Q: The target is a bacterial Phage-Barnase-EndoU-ColicinE5/D-RelE like nuclease 2 domain-containing protein: MTEQFFCSYLGSEVELTQERKKHILQRHPDLPTAYLELIADTLNQPDQVRRDVRFENTLLFSRWFATLRKGKYAVVAVVSDTFPLERHWIVTAYISRKITQGEIIWTRS

The starting nanobody, numbered sequentially along its chain, is: QVQLQESGGGLVAAGGSLRLSCAASGNVSSIRLIGWYRQAPGKERELVASILGGVLAGYADSVKGRFTISRDNAKNTVYLAMASLKPEDTAVYYCAAILRSSPGPRELREEDFDYWGQGTQVTVSS

Predicted starting complex, target first:
């Protein structure tokens, strides 16, 4: 039921629960049917990573997809615990023309 | 090869503050996680704080709210800011690193750390 996605930046798996899938689809009905592949590609090879300083241990992973209509970013928000157990989980995901939240902390070279 | 060098230890009165530094050199891009361990005389080493990817912090219950771990991206240096220090915080403090090539552990254990600094003494007087 819970899916796992490898995240290259974190060097670890990121989980997506069935409850979070339902939440994402309810909140973002403009996501394509293949949205899980967008999430997977974004976590596996992000273009940029941002810190969302409004929340504890929250990172925004983004990747541009020219194949989306007129091109759009996919954004995946991940919350982490690092001690004593390392866990990473998706809280939301969406597509957008621009990313205005968060502070860029890493960019793919 | 990664080298880690601690600094900032010393003698401080209870209730006081210190900031420890862990300077990393060598293949610093290979570092996945920096942890701060401490070892009091006659006791086992204990992990008190960790920082993953330079941004994701975690803390042992005994120091949560008093200690803050952070990273200066420009200097390849991780800091441990220690406030409201207690005599129980007296220990040798070590920084240690896990490399990106190591499997990402679910639980951080002492044997998962690939490189260690030589330690810096913190002494908190009553």
């Amino acid at each position: 039921m819970t899916e796992q996605f490898f995240c290259s930046y974190l060097g670890s798996e990121v989980e997506l629960t069935q409850e979070r899938k339902k939440h994402i689809l309810q909140r973002h009905p403009d996501l394509p049917t293949a949205y899980l592949e967008l999430i997977a590609d974004t976590l596996n090879q992000p273009d940029q990573v941002r810190r969302d300083v409004r929340f504890e241990n929250t990172l925004l992973f983004s990747r541009w997809f020219a194949t989306l209509r007129k091109g759009k970013y996919a954004v995946v928000a991940v919350v982490s615990d690092t001690f004593p157990l390392e866990r990473h989980w998706i809280v939301t995901a969406y597509i957008s023309r621009k990313i205005t939240q968060g502070e860029i902390i890493w960019t793919r070279s | 090869q990664v080298q880690l060098q601690e600094s900032g230890g010393g003698l401080v009165a209870a209730g006081g503050s210190l900031r420890l530094s862990c300077a990393a050199s060598g293949n610093v891009s290979s570092i996945r996680l920096i942890g701060w361990y401490r070892q009091a005389p006659g006791k086992e080493r204990e992990l008190v704080a960790s920082i993953l990817g330079g941004v994701l912090a975690g803390y042992a219950d005994s120091v949560k709210g008093r200690f803050t771990i952070s990273r200066d991206n420009a200097k390849n240096t991780v800091y441990l800011a220690m406030a409201s220090l207690k005599p129980e915080d007296t220990a040798v403090y070590y920084c240690a690193a896990i490399l990106r090539s190591s499997p990402g552990p679910r639980e951080l254990r002492e044997e998962d750390f690939d490189y260690w600094g030589q330690g810096t003494q913190v002494t908190v007087s009553s």

All structures and outcomes here are computed predictions, not assay results.

The first round is Leu56→Ser, in the binder's CDR2. The leucine rests against target Asn57, Leu59 and Ser80. What happens?

A: Predicted binding is far weaker, and no reliable complex emerges. Small, polar serine probably cannot cover target Leu59 as leucine does.

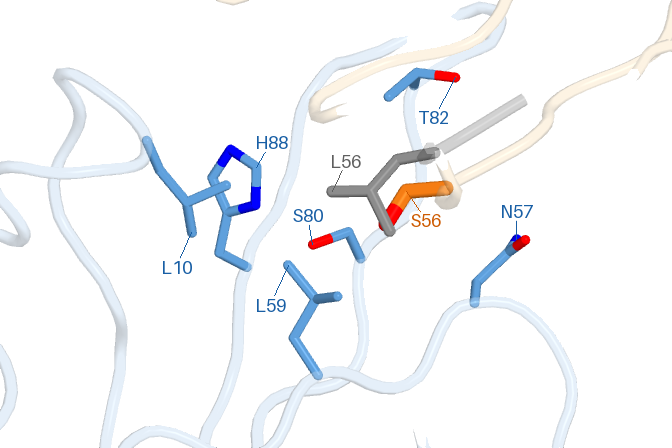
Leu56→Ser near target Asn57, Leu59 and Ser80, with the old side chain gray, the new one orange and target residues blue. Each close-up shows one of several predicted models, with close polar atoms joined by dashes; only those that persist from model to model count as bonds in the text.

Q: Next door, binder Val55 lies against target Leu59 and Ile105. What about Val55→Arg?

A: It is a large predicted loss, with the binder's placement uncertain. A long, charged side chain likely suits those greasy partners poorly.

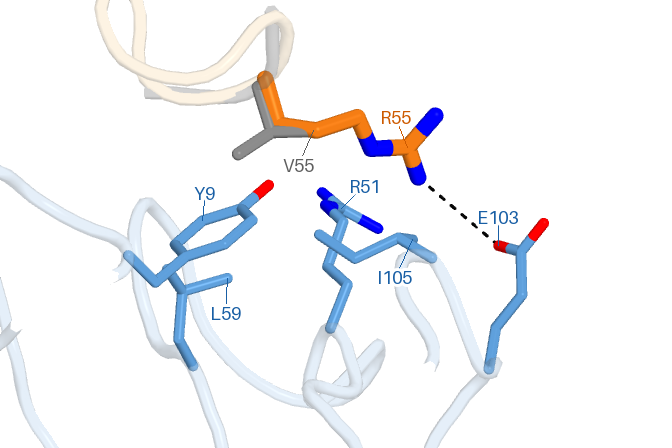
Val55→Arg near target Arg51, Leu59 and Ile105.

Q: Now Leu52→Val, Leu56→Thr and, in CDR3, Arg106→Tyr come together. Leu52 contacts target Thr82 and Glu86, Leu56 meets target Asn57, Leu59 and Ser80, and Arg106 hydrogen-bonds to target Glu86, backbone to backbone.

A: The trio badly underperforms in silico and has no dependable pose. Shortening both leucines may leave gaps, but no single change can be blamed.

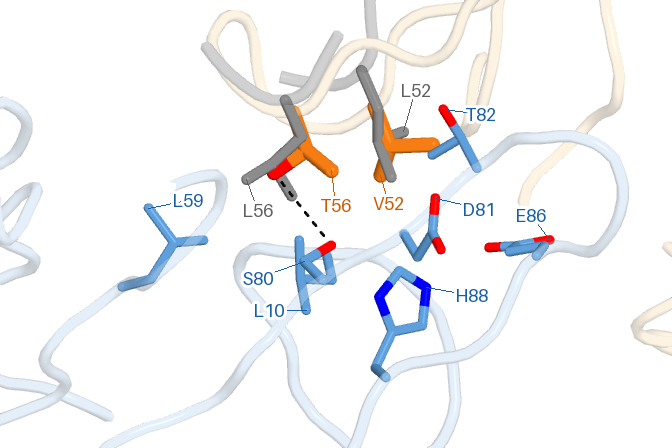
Leu52→Val and Leu56→Thr near target Leu59, Thr82 and Glu86.

Q: What about Arg106→Tyr with Ala57→Asn and Gly58→Tyr in CDR2? Besides Arg106's bond to target Glu86, Ala57's backbone bonds to target Asn57 and Thr82, and Gly58's to Thr82.

A: Predicted affinity decreases. Tyr58 meets target Phe83 and Tyr106 keeps the backbone bond while leaning on Glu86, but positions 57 and 58 lose their bonds to Thr82. Binder Leu108 replaces Ala60 against Phe83, and binder Pro105 reaches target Leu85. The lost bonds may contribute, though the changes cannot be separated.

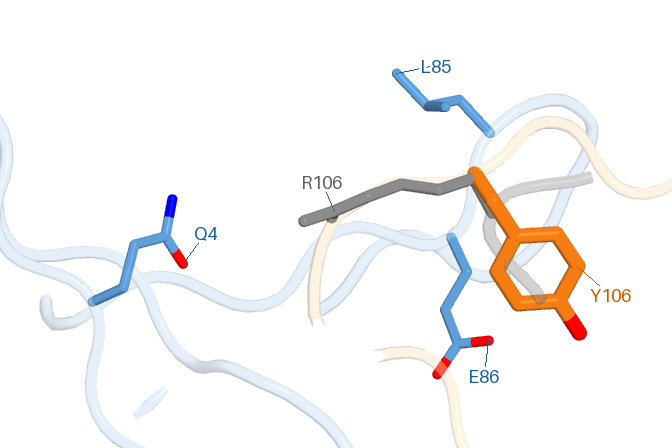
Arg106→Tyr near target Leu85 and Glu86.

Q: How does Leu56→Phe fare in the spot against target Asn57, Leu59 and Ser80?

A: It is predicted to be very harmful, leaving no trustworthy complex. The ring is hydrophobic but perhaps too bulky or flat for this site.

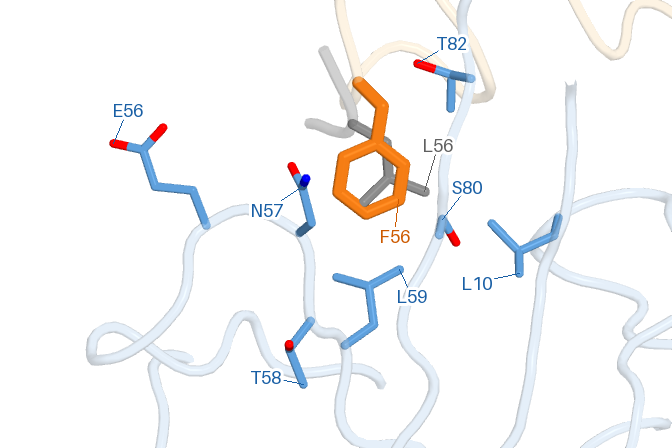
Leu56→Phe near target Asn57, Leu59 and Ser80.

Q: Ser50 in CDR2 only grazes target Thr82 and Phe83. What does Ser50→His do?

A: Predicted affinity decreases sharply, and the docking becomes uncertain. There may be too little room for a ring.

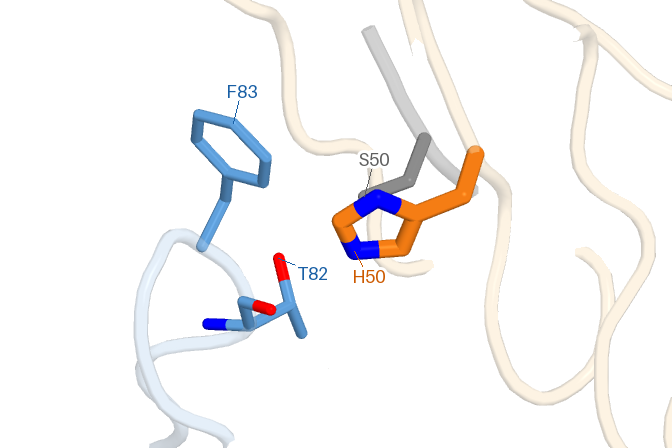
Ser50→His near target Thr82 and Phe83.

Q: And Tyr59→Met in CDR2, where the tyrosine brushes target Phe83?

A: That is a large predicted loss, without a settled pose. So faint a contact doesn't explain it; the tyrosine may support the binder's own fold.

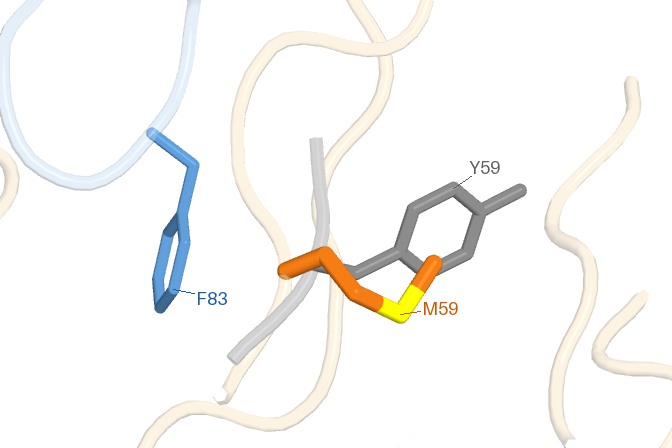
Tyr59→Met near target Phe83, with the variant laid onto the earlier design's pose.

Q: The next round combines Ala57→Thr with Pro105→Val and Glu107→Leu in CDR3. Ala57's backbone bonds to target Asn57 and Thr82, Pro105 skims target Glu86, and Glu107 lies along target Leu85.

A: The set is predicted to be harmless but no better, so it is not kept. Thr57 retains both bonds, Val105 stays marginal, Leu107 adds contact with target Pro84, and binder Ser50 gains hydrogen bonds to Thr82. Gains and costs may cancel.

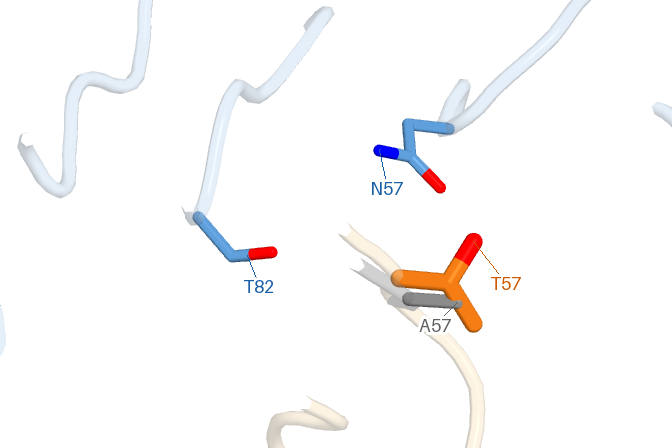
Ala57→Thr near target Asn57 and Thr82.

Q: What if Leu56→Asn faces target Asn57, Leu59 and Ser80?

A: Predicted binding is much weaker, with no credible placement. Asparagine is near leucine's size but polar, suggesting this site needs both leucine's shape and its greasiness.

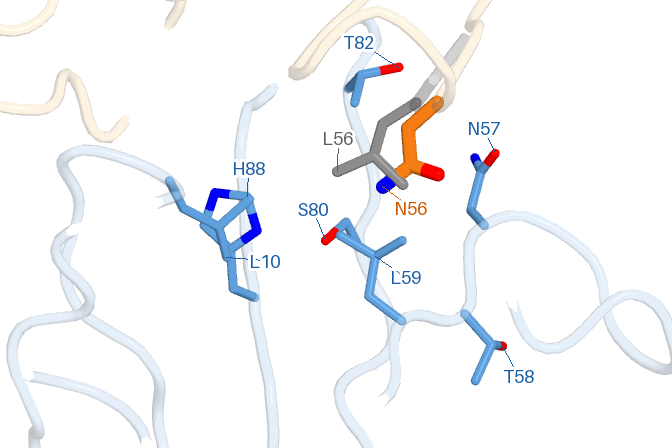
Leu56→Asn near target Asn57, Leu59 and Ser80.

Q: How about Arg106→Leu, at the backbone link to target Glu86?

A: It underperforms in silico. The link survives and gains a second bond, binder Arg32 bonds to target Gly11's backbone, and Pro105 settles against Glu86. These additions don't explain a loss; removing positive charge near Glu86 might.

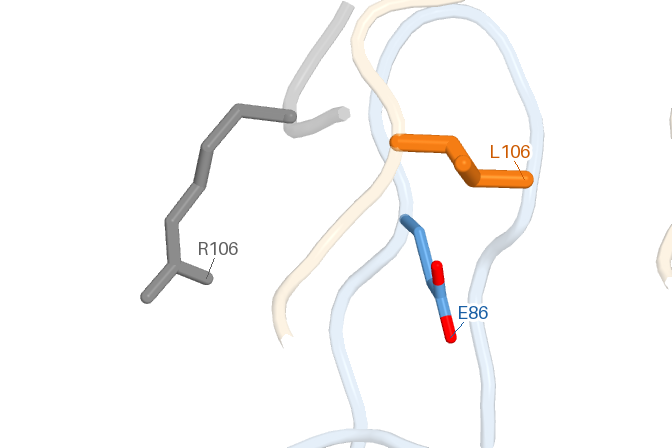
Arg106→Leu near target Glu86, with the old binder laid onto the new pose.

Q: Binder Gly58 bonds to target Thr82 through its backbone. What follows from Gly58→Val?

A: Predicted affinity decreases steeply, and no firm pose is found. Branching so close to the backbone may crowd Thr82.

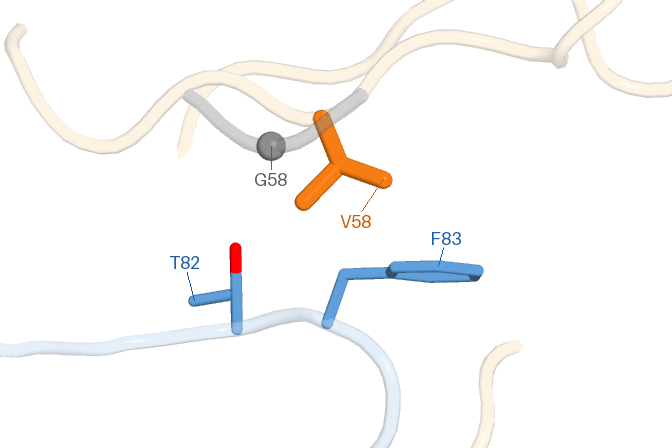
Gly58→Val near target Thr82 and Phe83.

Q: And Gly58→Asn, at that same bond to target Thr82?

A: This too is predicted to be very harmful, with the complex unresolved. A short polar group may disturb the backbone contact while offering target Phe83 little.

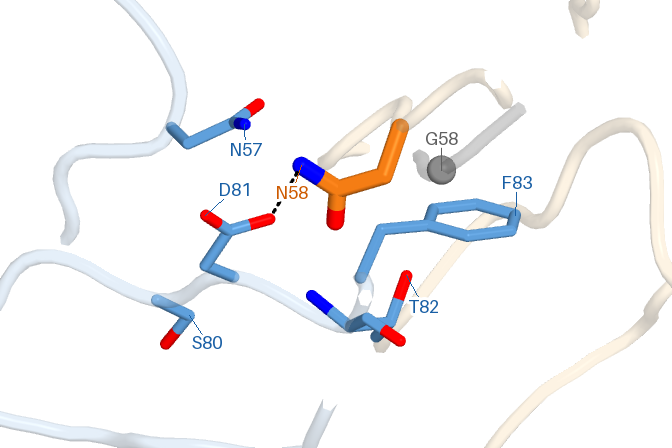
Gly58→Asn near target Asp81, Thr82 and Phe83.

Q: What does Tyr59→Lys do to the binder's light touch on target Phe83?

A: Predicted binding is weaker. Lysine touches Phe83 just as lightly, so, as with methionine, the cost may lie in losing the ring's structural support.

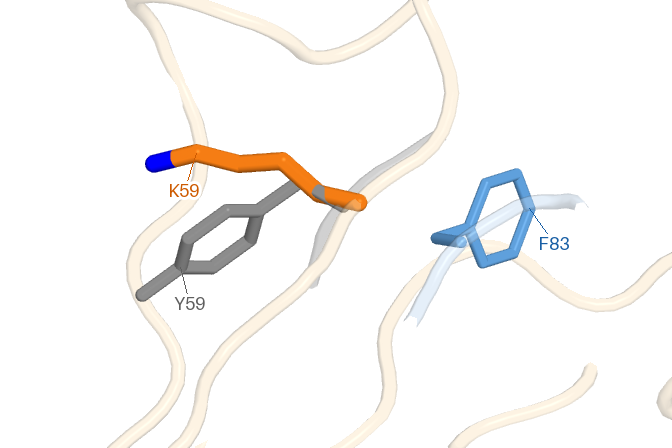
Tyr59→Lys near target Phe83.

Q: Now take Ser50→Asn, Gly58→Tyr and, in CDR3, Gly104→Asn. Ser50 grazes target Thr82 and Phe83, Gly58 bonds to Thr82, and Gly104 skims target Gly11.

A: Together they give a large predicted loss and no reliable structure. Enlarging three small residues may overcrowd the interface, but the culprit is unclear.

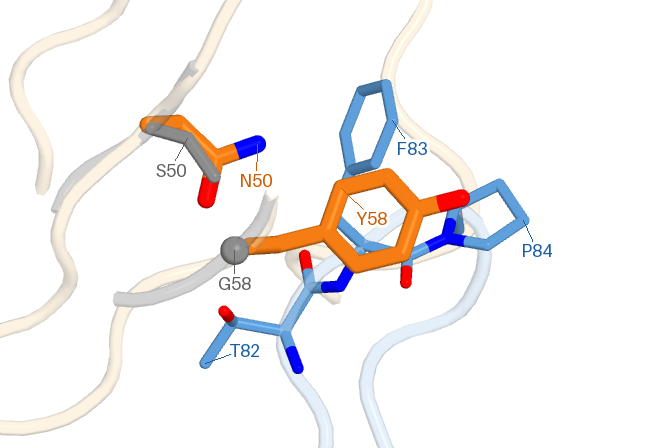
Ser50→Asn and Gly58→Tyr near target Thr82, Phe83 and Pro84, with the variant laid onto the earlier design's pose.

Q: What about Ala57→Thr alone, where the backbone bonds to target Asn57 and Thr82?

A: It outperforms the starting sequence in silico and becomes the working design. Both bonds remain and nothing new appears, so contacts don't explain the gain. Threonine favors extended backbones and may steady this stretch; its companion changes in round eight apparently offset the benefit.

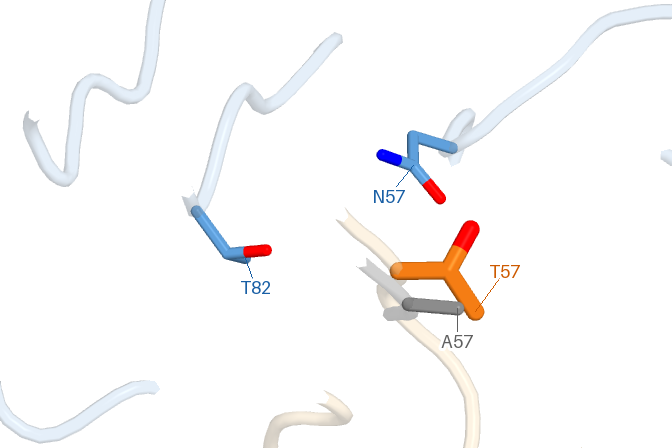
Ala57→Thr near target Asn57 and Thr82.

Q: On that design, how does Arg106→Glu fare at the backbone bond to target Glu86?

A: Predicted affinity decreases greatly. The bond disappears, and Glu106 only brushes target Pro84, Leu85 and Glu86, although binder Glu107 gains contact with Pro84. Repulsion from Glu86 is plausible, and fits neutral leucine's smaller penalty.

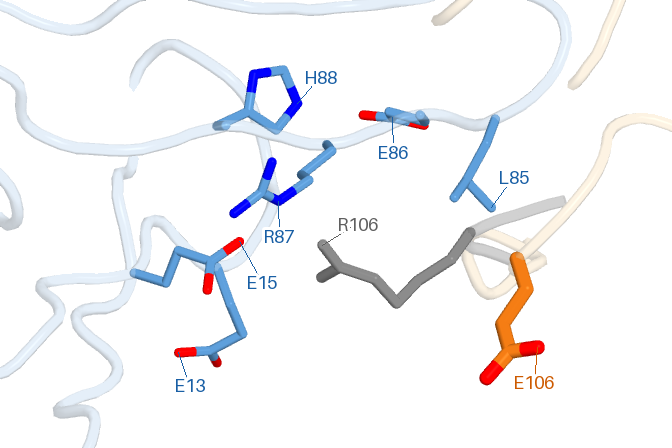
Arg106→Glu near target Glu13, Glu15, Leu85 and Glu86.

Q: Gly53 in CDR2 hardly reaches target Tyr9. What does Gly53→Asn do?

A: It is predicted to be helpful and joins Thr57 in the working design. Asparagine rests against Tyr9 and hydrogen-bonds to its backbone, probably adding an anchor where glycine had no side chain to offer.

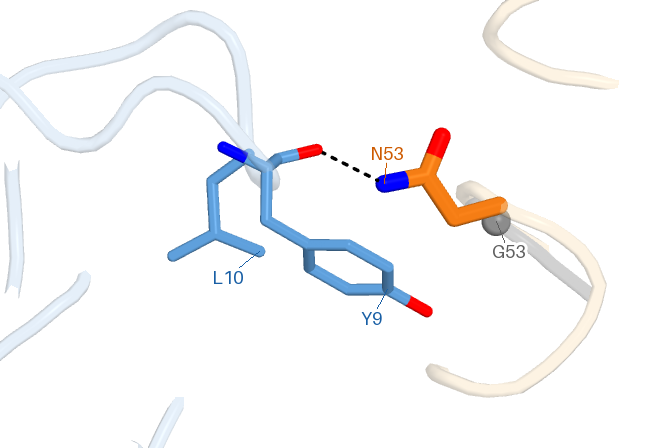
Gly53→Asn near target Tyr9 and Leu10.

Q: Next come Gly58→Tyr and, in CDR3, Ser101→Lys and Pro103→Thr. Gly58 now only grazes target Thr82 and Phe83, Ser101 has no lasting target contact, and Pro103 skims target Gly11.

A: Predicted binding is stronger, and all three enter the working design. Tyr58 and binder Leu108 close against Phe83, while Lys101 and Thr103 make no stable contact. Binder Ala60 leaves Phe83, Leu52 leaves target Glu86, and Thr57 loses its bond to Thr82. Aromatic packing may outweigh those losses, but Tyr58 is never isolated and also appears in two losing combinations.

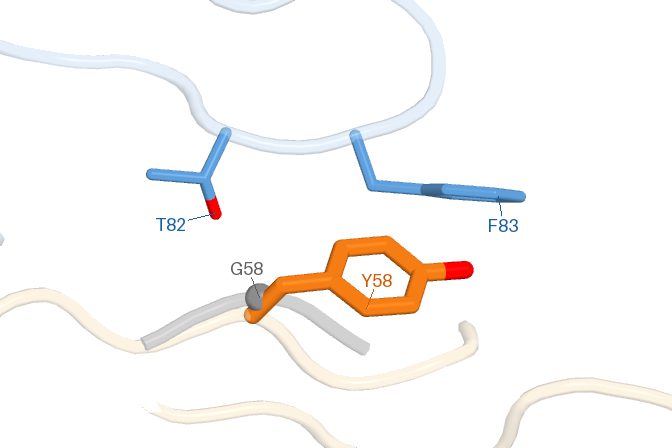
Gly58→Tyr near target Thr82 and Phe83.

Q: With binder Tyr58 against target Phe83, what does Tyr58→Asp do?

A: The result is a large predicted loss, so tyrosine stays. Aspartate still contacts Phe83 and bonds to the backbone of target Thr82 and Phe83, but sits close to target Asp81. Binder Ser50 bonds to Thr82 and Ala60 returns to Phe83, while Glu107 leaves target Leu85. Charge repulsion and the missing ring likely outweigh the new bonds.

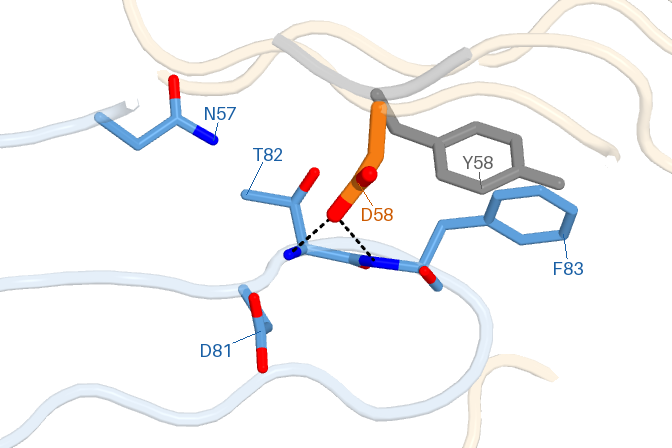
Tyr58→Asp near target Asp81, Thr82 and Phe83.

Q: Which design is best overall, and what does this target want?

A: The round-eighteen design, carrying Gly53→Asn, Ala57→Thr, Gly58→Tyr, Ser101→Lys and Pro103→Thr, has a confidently modelled interface and far stronger predicted binding than the start: QVQLQESGGGLVAAGGSLRLSCAASGNVSSIRLIGWYRQAPGKERELVASILNGVLTYYADSVKGRFTISRDNAKNTVYLAMASLKPEDTAVYYCAAILRKSTGPRELREEDFDYWGQGTQVTVSS

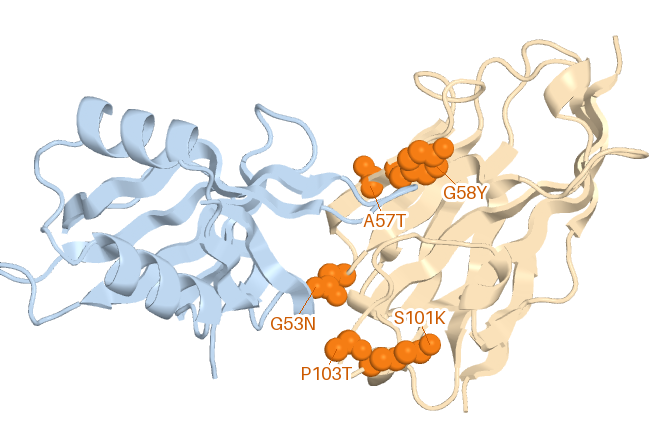
The final complex, with the target pale blue, the binder pale orange and side chains that differ from the start as orange spheres.

The predictions favor a CDR2-led interface. Binder Val55 and Leu56 supply aliphatic side chains to target Leu59, with valine also reaching Ile105. Binder Asn53 offers a hydrogen bond to target Tyr9, and Thr57 a backbone bond to target Asn57. Hydrophobic binder Leu47, Tyr58 and Leu108 surround target Phe83, while Leu52 and Glu107 flank them at target Thr82 and Leu85.

Positive charge appears to suit target Glu86: binder Arg32, never varied, forms a salt bridge with it, and arginine fares best at binder position 106. The predictions also favor keeping the binder's small Ser50 and aromatic Tyr59. They disfavor arginine at 55, smaller, polar or aromatic replacements at 56, valine or asparagine at 58, and acidic side chains at 58 and 106, near target Asp81 and Glu86.